# Substitutions in a minibinder against ArsC1

The target is the arsenate-mycothiol transferase ArsC1: MTEGRPAVLFLCTHNAGRSQMALGFFTHMAGHRAVAWSGGSEPGKEINPTAVDVMAERGIDITGEYPKPWTDEIVQGADVVVTMGCGDTCPYFPGKRYENWDLPDPAGQPIEAVRPIRDDIEQRVRYLLVELNITD

The starting binder has 90 residues: QKTIDEAVDEIIEKARREGLTPEQILEKGRKEKEEYRKRGTLAGFLAMLEFMFLFRIRLREYLKEEGVSPEEIAKVMRRSGEIFIALVNQ

Computed backbone of the complex, before any changes:
Amino acid sequence: MTEGRPAVLFLCTHNAGRSQMALGFFTHMAGHRAVAWSGGSEPGKEINPTAVDVMAERGIDITGEYPKPWTDEIVQGADVVVTMGCGDTCPYFPGKRYENWDLPDPAGQPIEAVRPIRDDIEQRVRYLLVELNITD
Amino acid sequence: QKTIDEAVDEIIEKARREGLTPEQILEKGRKEKEEYRKRGTLAGFLAMLEFMFLFRIRLREYLKEEGVSPEEIAKVMRRSGEIFIALVNQ
């Protein structure tokens, strides 16, 4: 139980780009009003350095995060599960709200291609916060 | 009787009051996280995750208040992430 805070789980395939950028924006905007985690179905070895760079352009440091697998326990604890290209690896749990964000994979892309992905994620996070009644 | 917020606040306030180094703060976080993990229940596991999430937010805020450079803050936050990974993998 998260002490009455909504809990959001951000998933992508490698947990190195999309889900880490989403986690970074969400944490930056929500602070203590929510809890969030991220995970990947095939975790990479490190955070995508280009994702680090484009998030730093917005004043958000994500270098303290690591790619990691999701588990059934983490999914069970989430109120909202956001998928960003992990495909059919996210099991269905009754009572869980799922959102799928159709976003390009930033892996291997130059920084100018990653910036629009980062901006799209920022907009989606802002909308999610409104849906969670986290407005300031 | 302590909420997770109170547990985090106690560590940060002790750090402020006693001038703890970042390594000392991280060690206190590690010990508190382990107390949740030792419960061996789903609720304990989720409390551990919530604690680590909130602790990392408050740690970053505290280091900024103390005037720590962005580069040094990043190093401390990387160390905190390693603590998370080590326990999850064990």

The site centers on the target's strand residues V35, A36 and W37, flanked by a helix bearing E73, I74 and G77 and by loops bearing R5, H32, D61, E65 and Y66. The binder meets it mainly through helix 3, with help from helices 1 and 4.

All structures and outcomes here are computed predictions, not measurements. Each variant is compared with the baseline, the best design up to that point.

## 1. G81K and F84D

Does the G81K/F84D variant bind more tightly or more loosely than the starting design?

Far more loosely, by prediction. In helix 4, G81 only grazes target G64 and Y66, and F84 has no lasting contact. With two charged side chains in their place, the binder cannot be placed reliably, so contacts do not explain the loss.

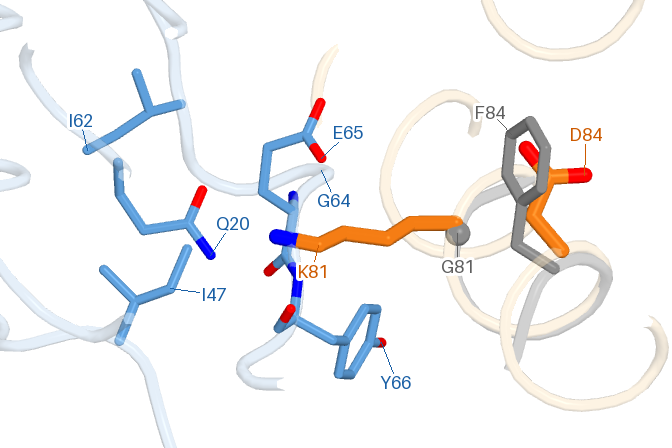
G81K and F84D are overlaid on the earlier pose near target G64, E65 and Y66, with old side chains gray, new ones orange and target residues blue. Here and below, any dashes link polar atoms that lie close in one sampled model; the discussion ignores those that don't recur across predictions.

## 2. E50D and F53M

Is the E50D/F53M variant a less or more avid binder?

It is predicted to be much less avid. In helix 3, E50 forms a salt bridge with target R5, while F53 rests against target T27, V35 and A36. The variant's position is uncertain, and the shorter acid, the missing ring or both could be responsible.

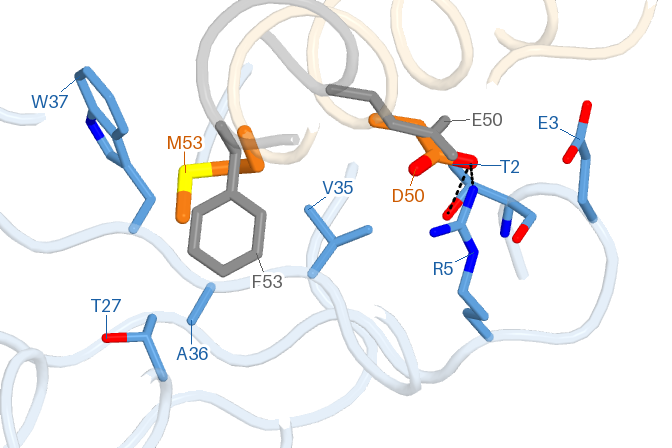
E50D and F53M are shown with target R5, T27, V35 and A36.

## 3. L49Y and R58T

What is the net effect of L49Y with R58T?

A large loss in predicted binding. In helix 3, L49 sits against target W37 and I74, and R58 against target H32. A bulkier, more polar tyrosine may fit the hydrophobic patch poorly, but there is no dependable pose, and neither substitution is tested alone.

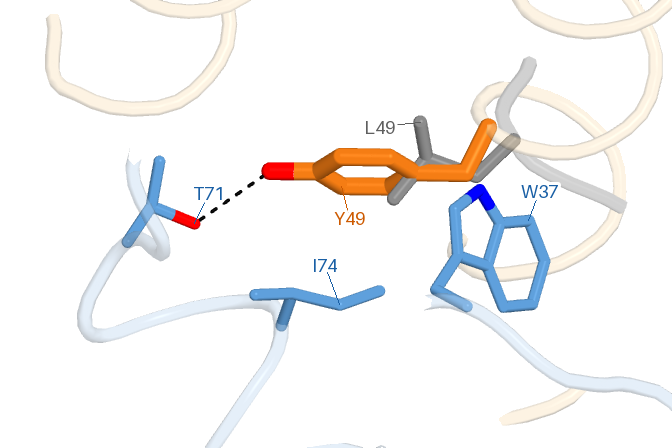
L49Y is shown with target W37, T71 and I74.

## 4. L46M and F53N

Do L46M and F53N tighten or loosen binding?

They are predicted to tighten it, and both enter the baseline. In helix 3, M46 touches target G77 just as leucine does. N53 keeps the contact with target V35, gives up T27 and hydrogen-bonds to the backbone of A36. An amide suits an exposed strand backbone, which may explain the gain, though M46 could contribute.

Elsewhere, binder L42, E50 and M52 gain packing against target Q76, R5 and W37 respectively, while binder L49 loses target I74.

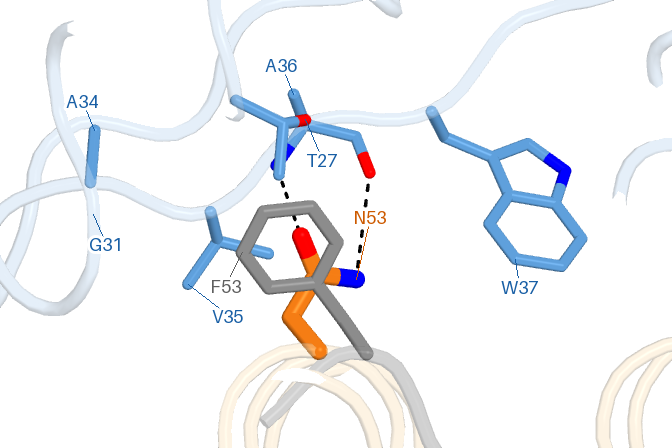
F53N is shown with target T27, V35 and A36.

## 5. E50K and V88I

Does the E50K/V88I variant bind less or more avidly?

Far less avidly, as modelled, and without a reliable pose. Lysine puts a positive charge where E50 pairs with target R5, so repulsion is a plausible cause. V88, which meets target W37 from helix 4, grows at the same time and may share the blame.

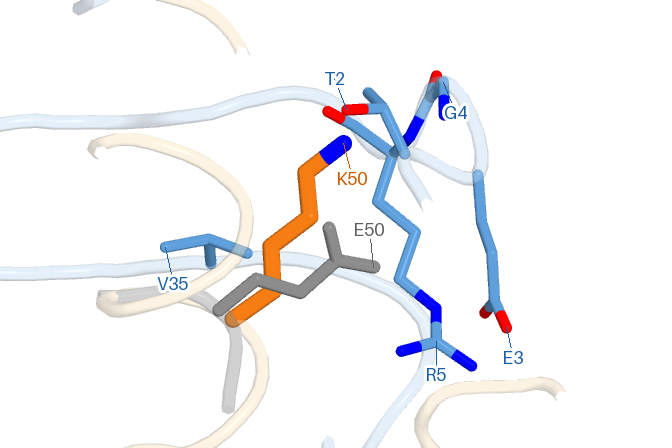
E50K is shown with target E3, R5 and V35.

## 6. I85D and V88L

What do I85D and V88L do to binding overall?

They bring a predicted net loss. In helix 4, I85 lies against target Y66 and K68, whereas D85 keeps only Y66. L88 adds target I74 to its W37 contact. Binder G81 gains a backbone hydrogen bond to target Y66, and binder L42 loses target E73. Removing hydrophobic bulk at position 85 may outweigh the additions.

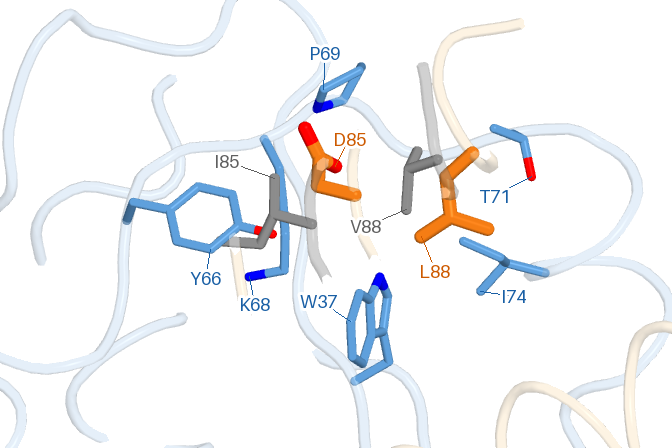
I85D and V88L are shown with target W37, Y66, K68 and I74.

## 7. E50F

Is binding tighter or looser with E50F?

Much looser, the prediction says. Phenylalanine still touches target R5 and V35 and adds T2 and E3, but it cannot form the salt bridge to R5. This single substitution suggests that extra packing does not make up for the charge pair.

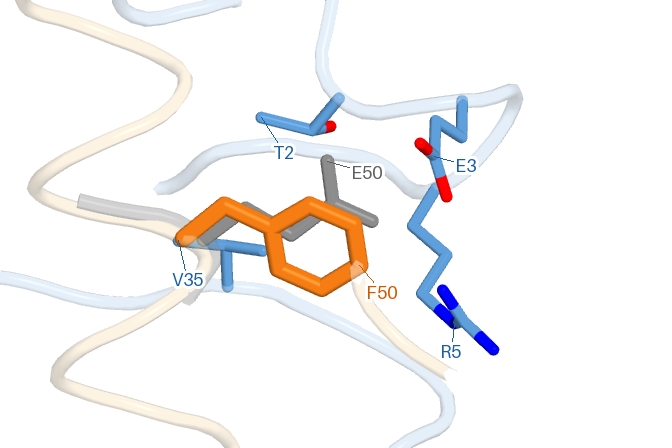
E50F is shown with target T2, E3, R5 and V35.

## 8. R58D

Does R58D make binding less or more avid?

More avid, by prediction, and D58 is carried forward. In this baseline R58 has no stable partner on the target, while the shorter aspartate hydrogen-bonds to target H32, a likely source of the gain. Binder L49, R78 and F84 also pick up target V35, Y66 and W37 respectively, although binder R56 loses its hydrogen bond to the backbone of target G64.

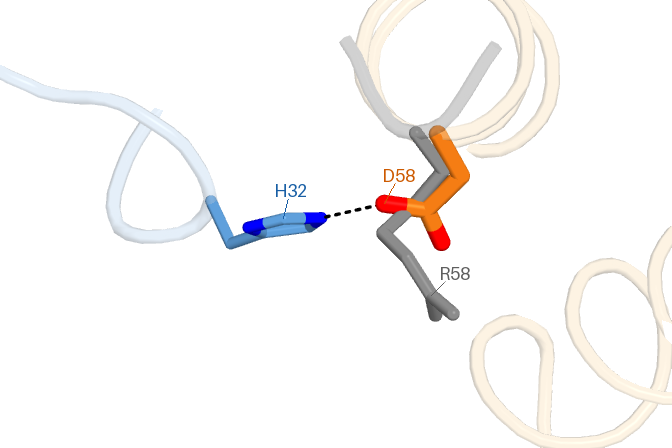
R58D is shown with target H32.

## 9. L54S and F84L

What is the net result of L54S with F84L?

A large computed loss in binding. L54 in helix 3 leans on target R5 and H32, and F84 now touches target W37. Both substitutions remove nonpolar surface, which may matter, but the variant's placement is too uncertain to read new contacts.

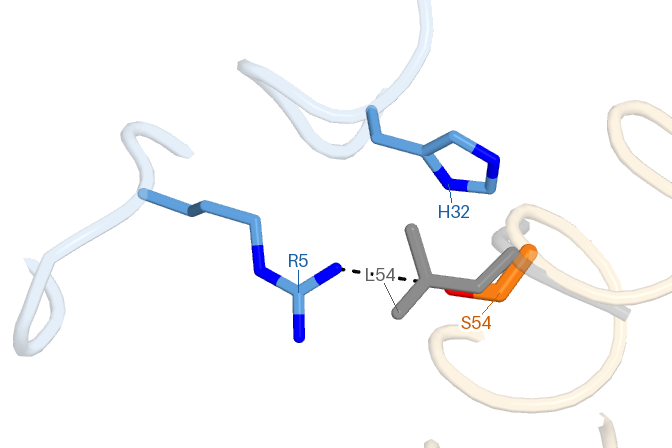
L54S is shown with target R5 and H32.

## 10. E50D and R78M

Does the E50D/R78M variant hold the target more tightly or more loosely?

Far more loosely, as predicted, with no trustworthy pose. Aspartate shortens the side chain that reaches target R5, and methionine replaces a helix 4 arginine lying against target G64 and Y66. Their effects cannot be separated.

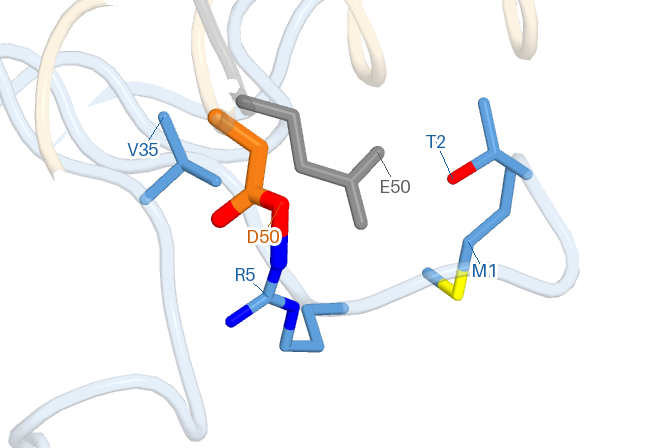
E50D is shown with target T2, R5 and V35.

## 11. G81K

Is binding less or more avid with G81K alone?

It is expected to be much less avid. G81 here makes a backbone hydrogen bond to target Y66. K81 instead touches target W37 and forms a salt bridge with E65, but sits near the target's positive K68. Binder R56 loses its own bridge to target E65, and binder R78 loses target Y66, so the lysine seems to disturb more than it adds.

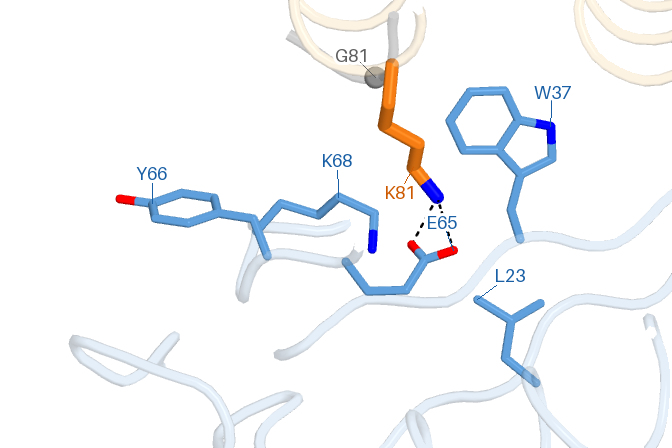
G81K is shown with target W37, E65, Y66 and K68.

## 12. R37P and M46R

How does binding change on balance with R37P and M46R?

The prediction is a net loss. Where M46 simply touches target G77, R46 hydrogen-bonds to the backbones of target R5 and G77, contacts A7 and pairs with D79. However, P37 gives up the salt bridge from binder R37 to target E73. Proline may also distort helix 2, and these costs could outweigh the new bonds.

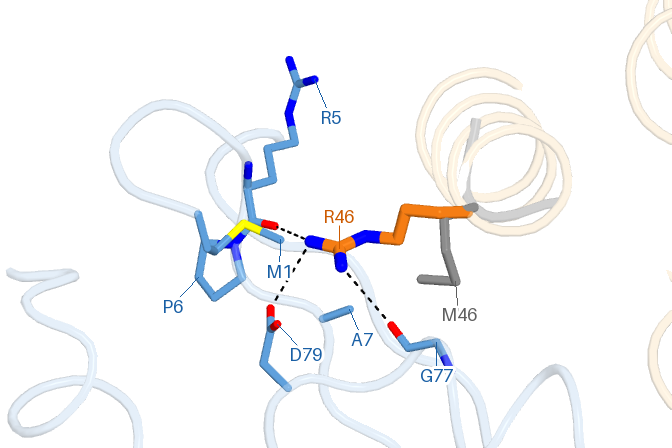
M46R is shown with target R5, A7, G77 and D79.

## 13. L54W and I85M

Do L54W and I85M give a tighter or looser complex?

A far looser one, as modelled. W54 keeps target H32 but loses R5, while M85 retains target W37 and K68. Binder D5 loses its salt bridge to target R5 and binder M52 leaves target W37, though binder M77 gains target G64. The large indole may unsettle the area around target R5, but I85M cannot be cleared.

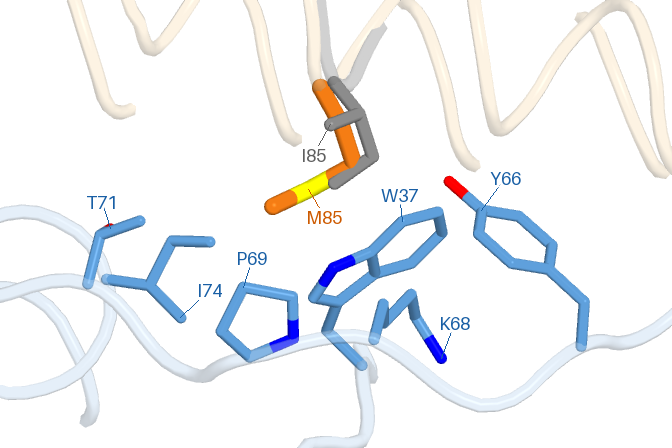
I85M is shown with target W37, Y66 and K68.

## 14. I4V and E50D

Does the I4V/E50D variant bind less or more avidly than the baseline?

Far less avidly, by computation. V4 in helix 1 gains packing and a backbone hydrogen bond with target E3. D50 still bridges to target R5, but no longer packs against it and lies near the target's negative E3, which may repel it. Binder M46 gains target T2 and binder N53 bonds to the backbone of target A34, while binder M52 loses target W37.

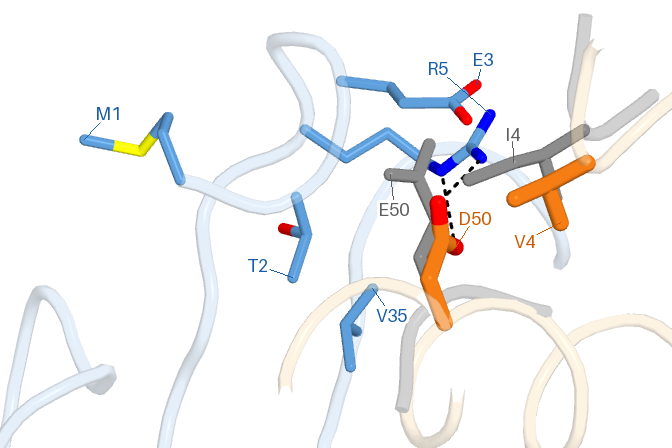
E50D and I4V are shown with target T2, E3, R5 and V35.

## 15. N53Q and L54I

What is the net effect of N53Q with L54I?

A loss in predicted binding. Q53 keeps the contact with target V35 and the backbone hydrogen bond to A36, and I54 still meets target R5 and H32. With the same partners before and after, the contacts leave this result unexplained.

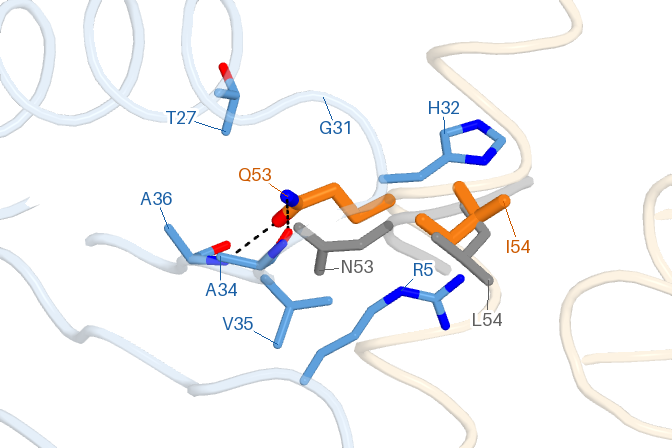
N53Q and L54I are shown with target R5, H32, V35 and A36.

## 16. G81K and F84D

Do G81K and F84D tighten or loosen binding on the present baseline?

They tighten it, by prediction, and both are kept. K81 trades the glycine's backbone hydrogen bond for packing against target E65 and Y66 and a salt bridge with E65. D84 touches target W37, as F84 does. Binder E82 gains a hydrogen bond to target Y66, binder L49 and V88 regain target I74 and W37 respectively, and binder M52 loses target W37.

Variant 11 differs only at position 84, so D84 is what makes K81 favorable here, perhaps by steering it from one helical turn away. The same pair fares badly in variant 1, so its benefit also depends on one or more of the intervening helix 3 substitutions.

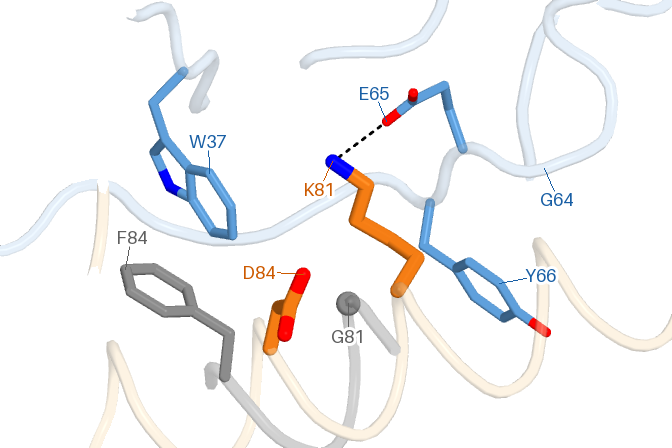
G81K and F84D are shown with target W37, G64, E65 and Y66.

## 17. D84F and I85L

Is the D84F/I85L variant less or more avid?

Much less avid in the prediction, with no clear pose. In the baseline, D84 touches target W37, and I85 spans target W37, Y66 and K68. Restoring phenylalanine beside K81 recreates the pairing of variant 11, a likely cause, although leucine's different branching may add to the loss.

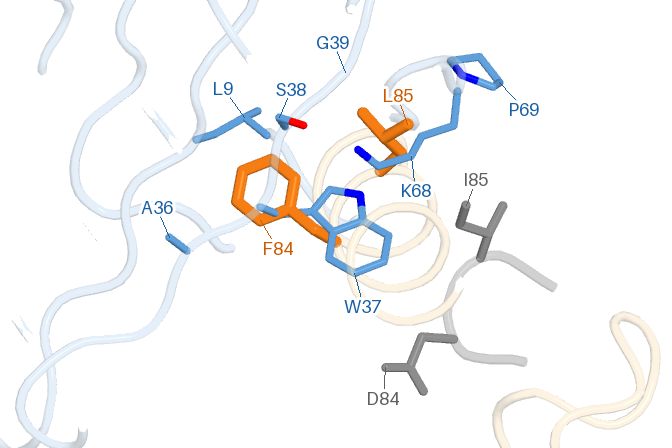
D84F and I85L are overlaid on the earlier pose near target W37, K68 and P69.

## 18. F45W and N89Y

What is the overall effect of F45W and N89Y?

A net loss in modelled binding. W45 in helix 3 keeps target E73 and I74. In helix 4, N89 only brushes target K68, P69 and T71, whereas Y89 packs against all three and hydrogen-bonds to target W37 and the P69 backbone. Yet binder R37 loses its bridge to target E73, and binder L42 and L49 lose target G77 and V35 respectively. The larger rings may shift the binder away from these contacts.

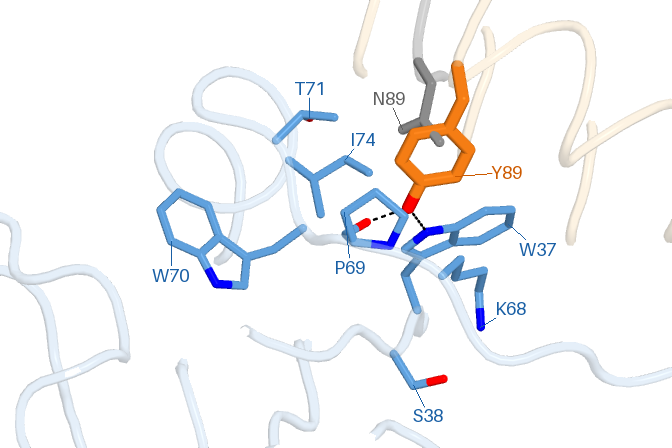
N89Y is shown with target W37, K68, P69 and T71.

## The best design and what the target favors

Variant 16 ranks highest and is predicted to bind far better than the start, with a confidently modelled interface. It carries L46M, F53N, R58D, G81K and F84D.

Its sequence is: QKTIDEAVDEIIEKARREGLTPEQILEKGRKEKEEYRKRGTLAGFMAMLEFMNLFRIDLREYLKEEGVSPEEIAKVMRRSKEIDIALVNQ

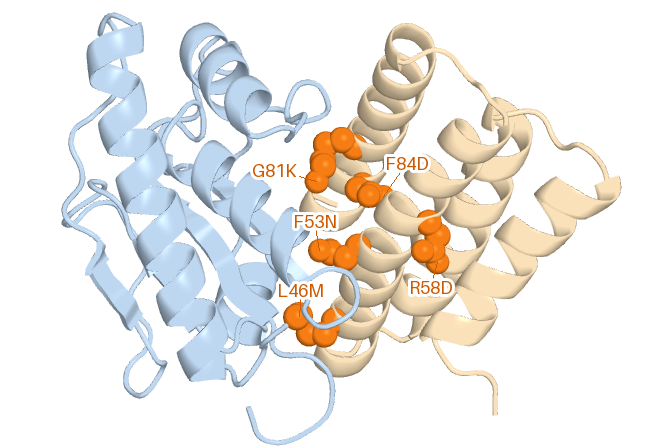
The final complex is shown with the target pale blue, the binder pale orange and the side chains that differ from the start as orange spheres.

The predictions favor a helix 3 that combines hydrophobic packing with well-placed polar groups. Binder L42, F45, M46 and L49 cover the target's helix and neighboring strand, while binder L54 and I57 meet target H32. Among them, the preferred polar residues are glutamate at 50 for target R5, asparagine at 53 for the backbone of target A36, and aspartate at 58 for target H32.

In helix 4, they favor K81 together with D84, so that the lysine pairs with target E65, and nonpolar I85 and V88 against target W37. Binder D5, R37, R56 and R60 supply further salt bridges to target R5, E73, E65 and D61 respectively.

The clearest things to avoid are replacing E50 and placing K81 beside F84. Paired substitutions also argue, less directly, against changing L54 or I85 and against proline in helix 2. Added contacts alone do not ensure better predicted binding, especially when an existing salt bridge is lost.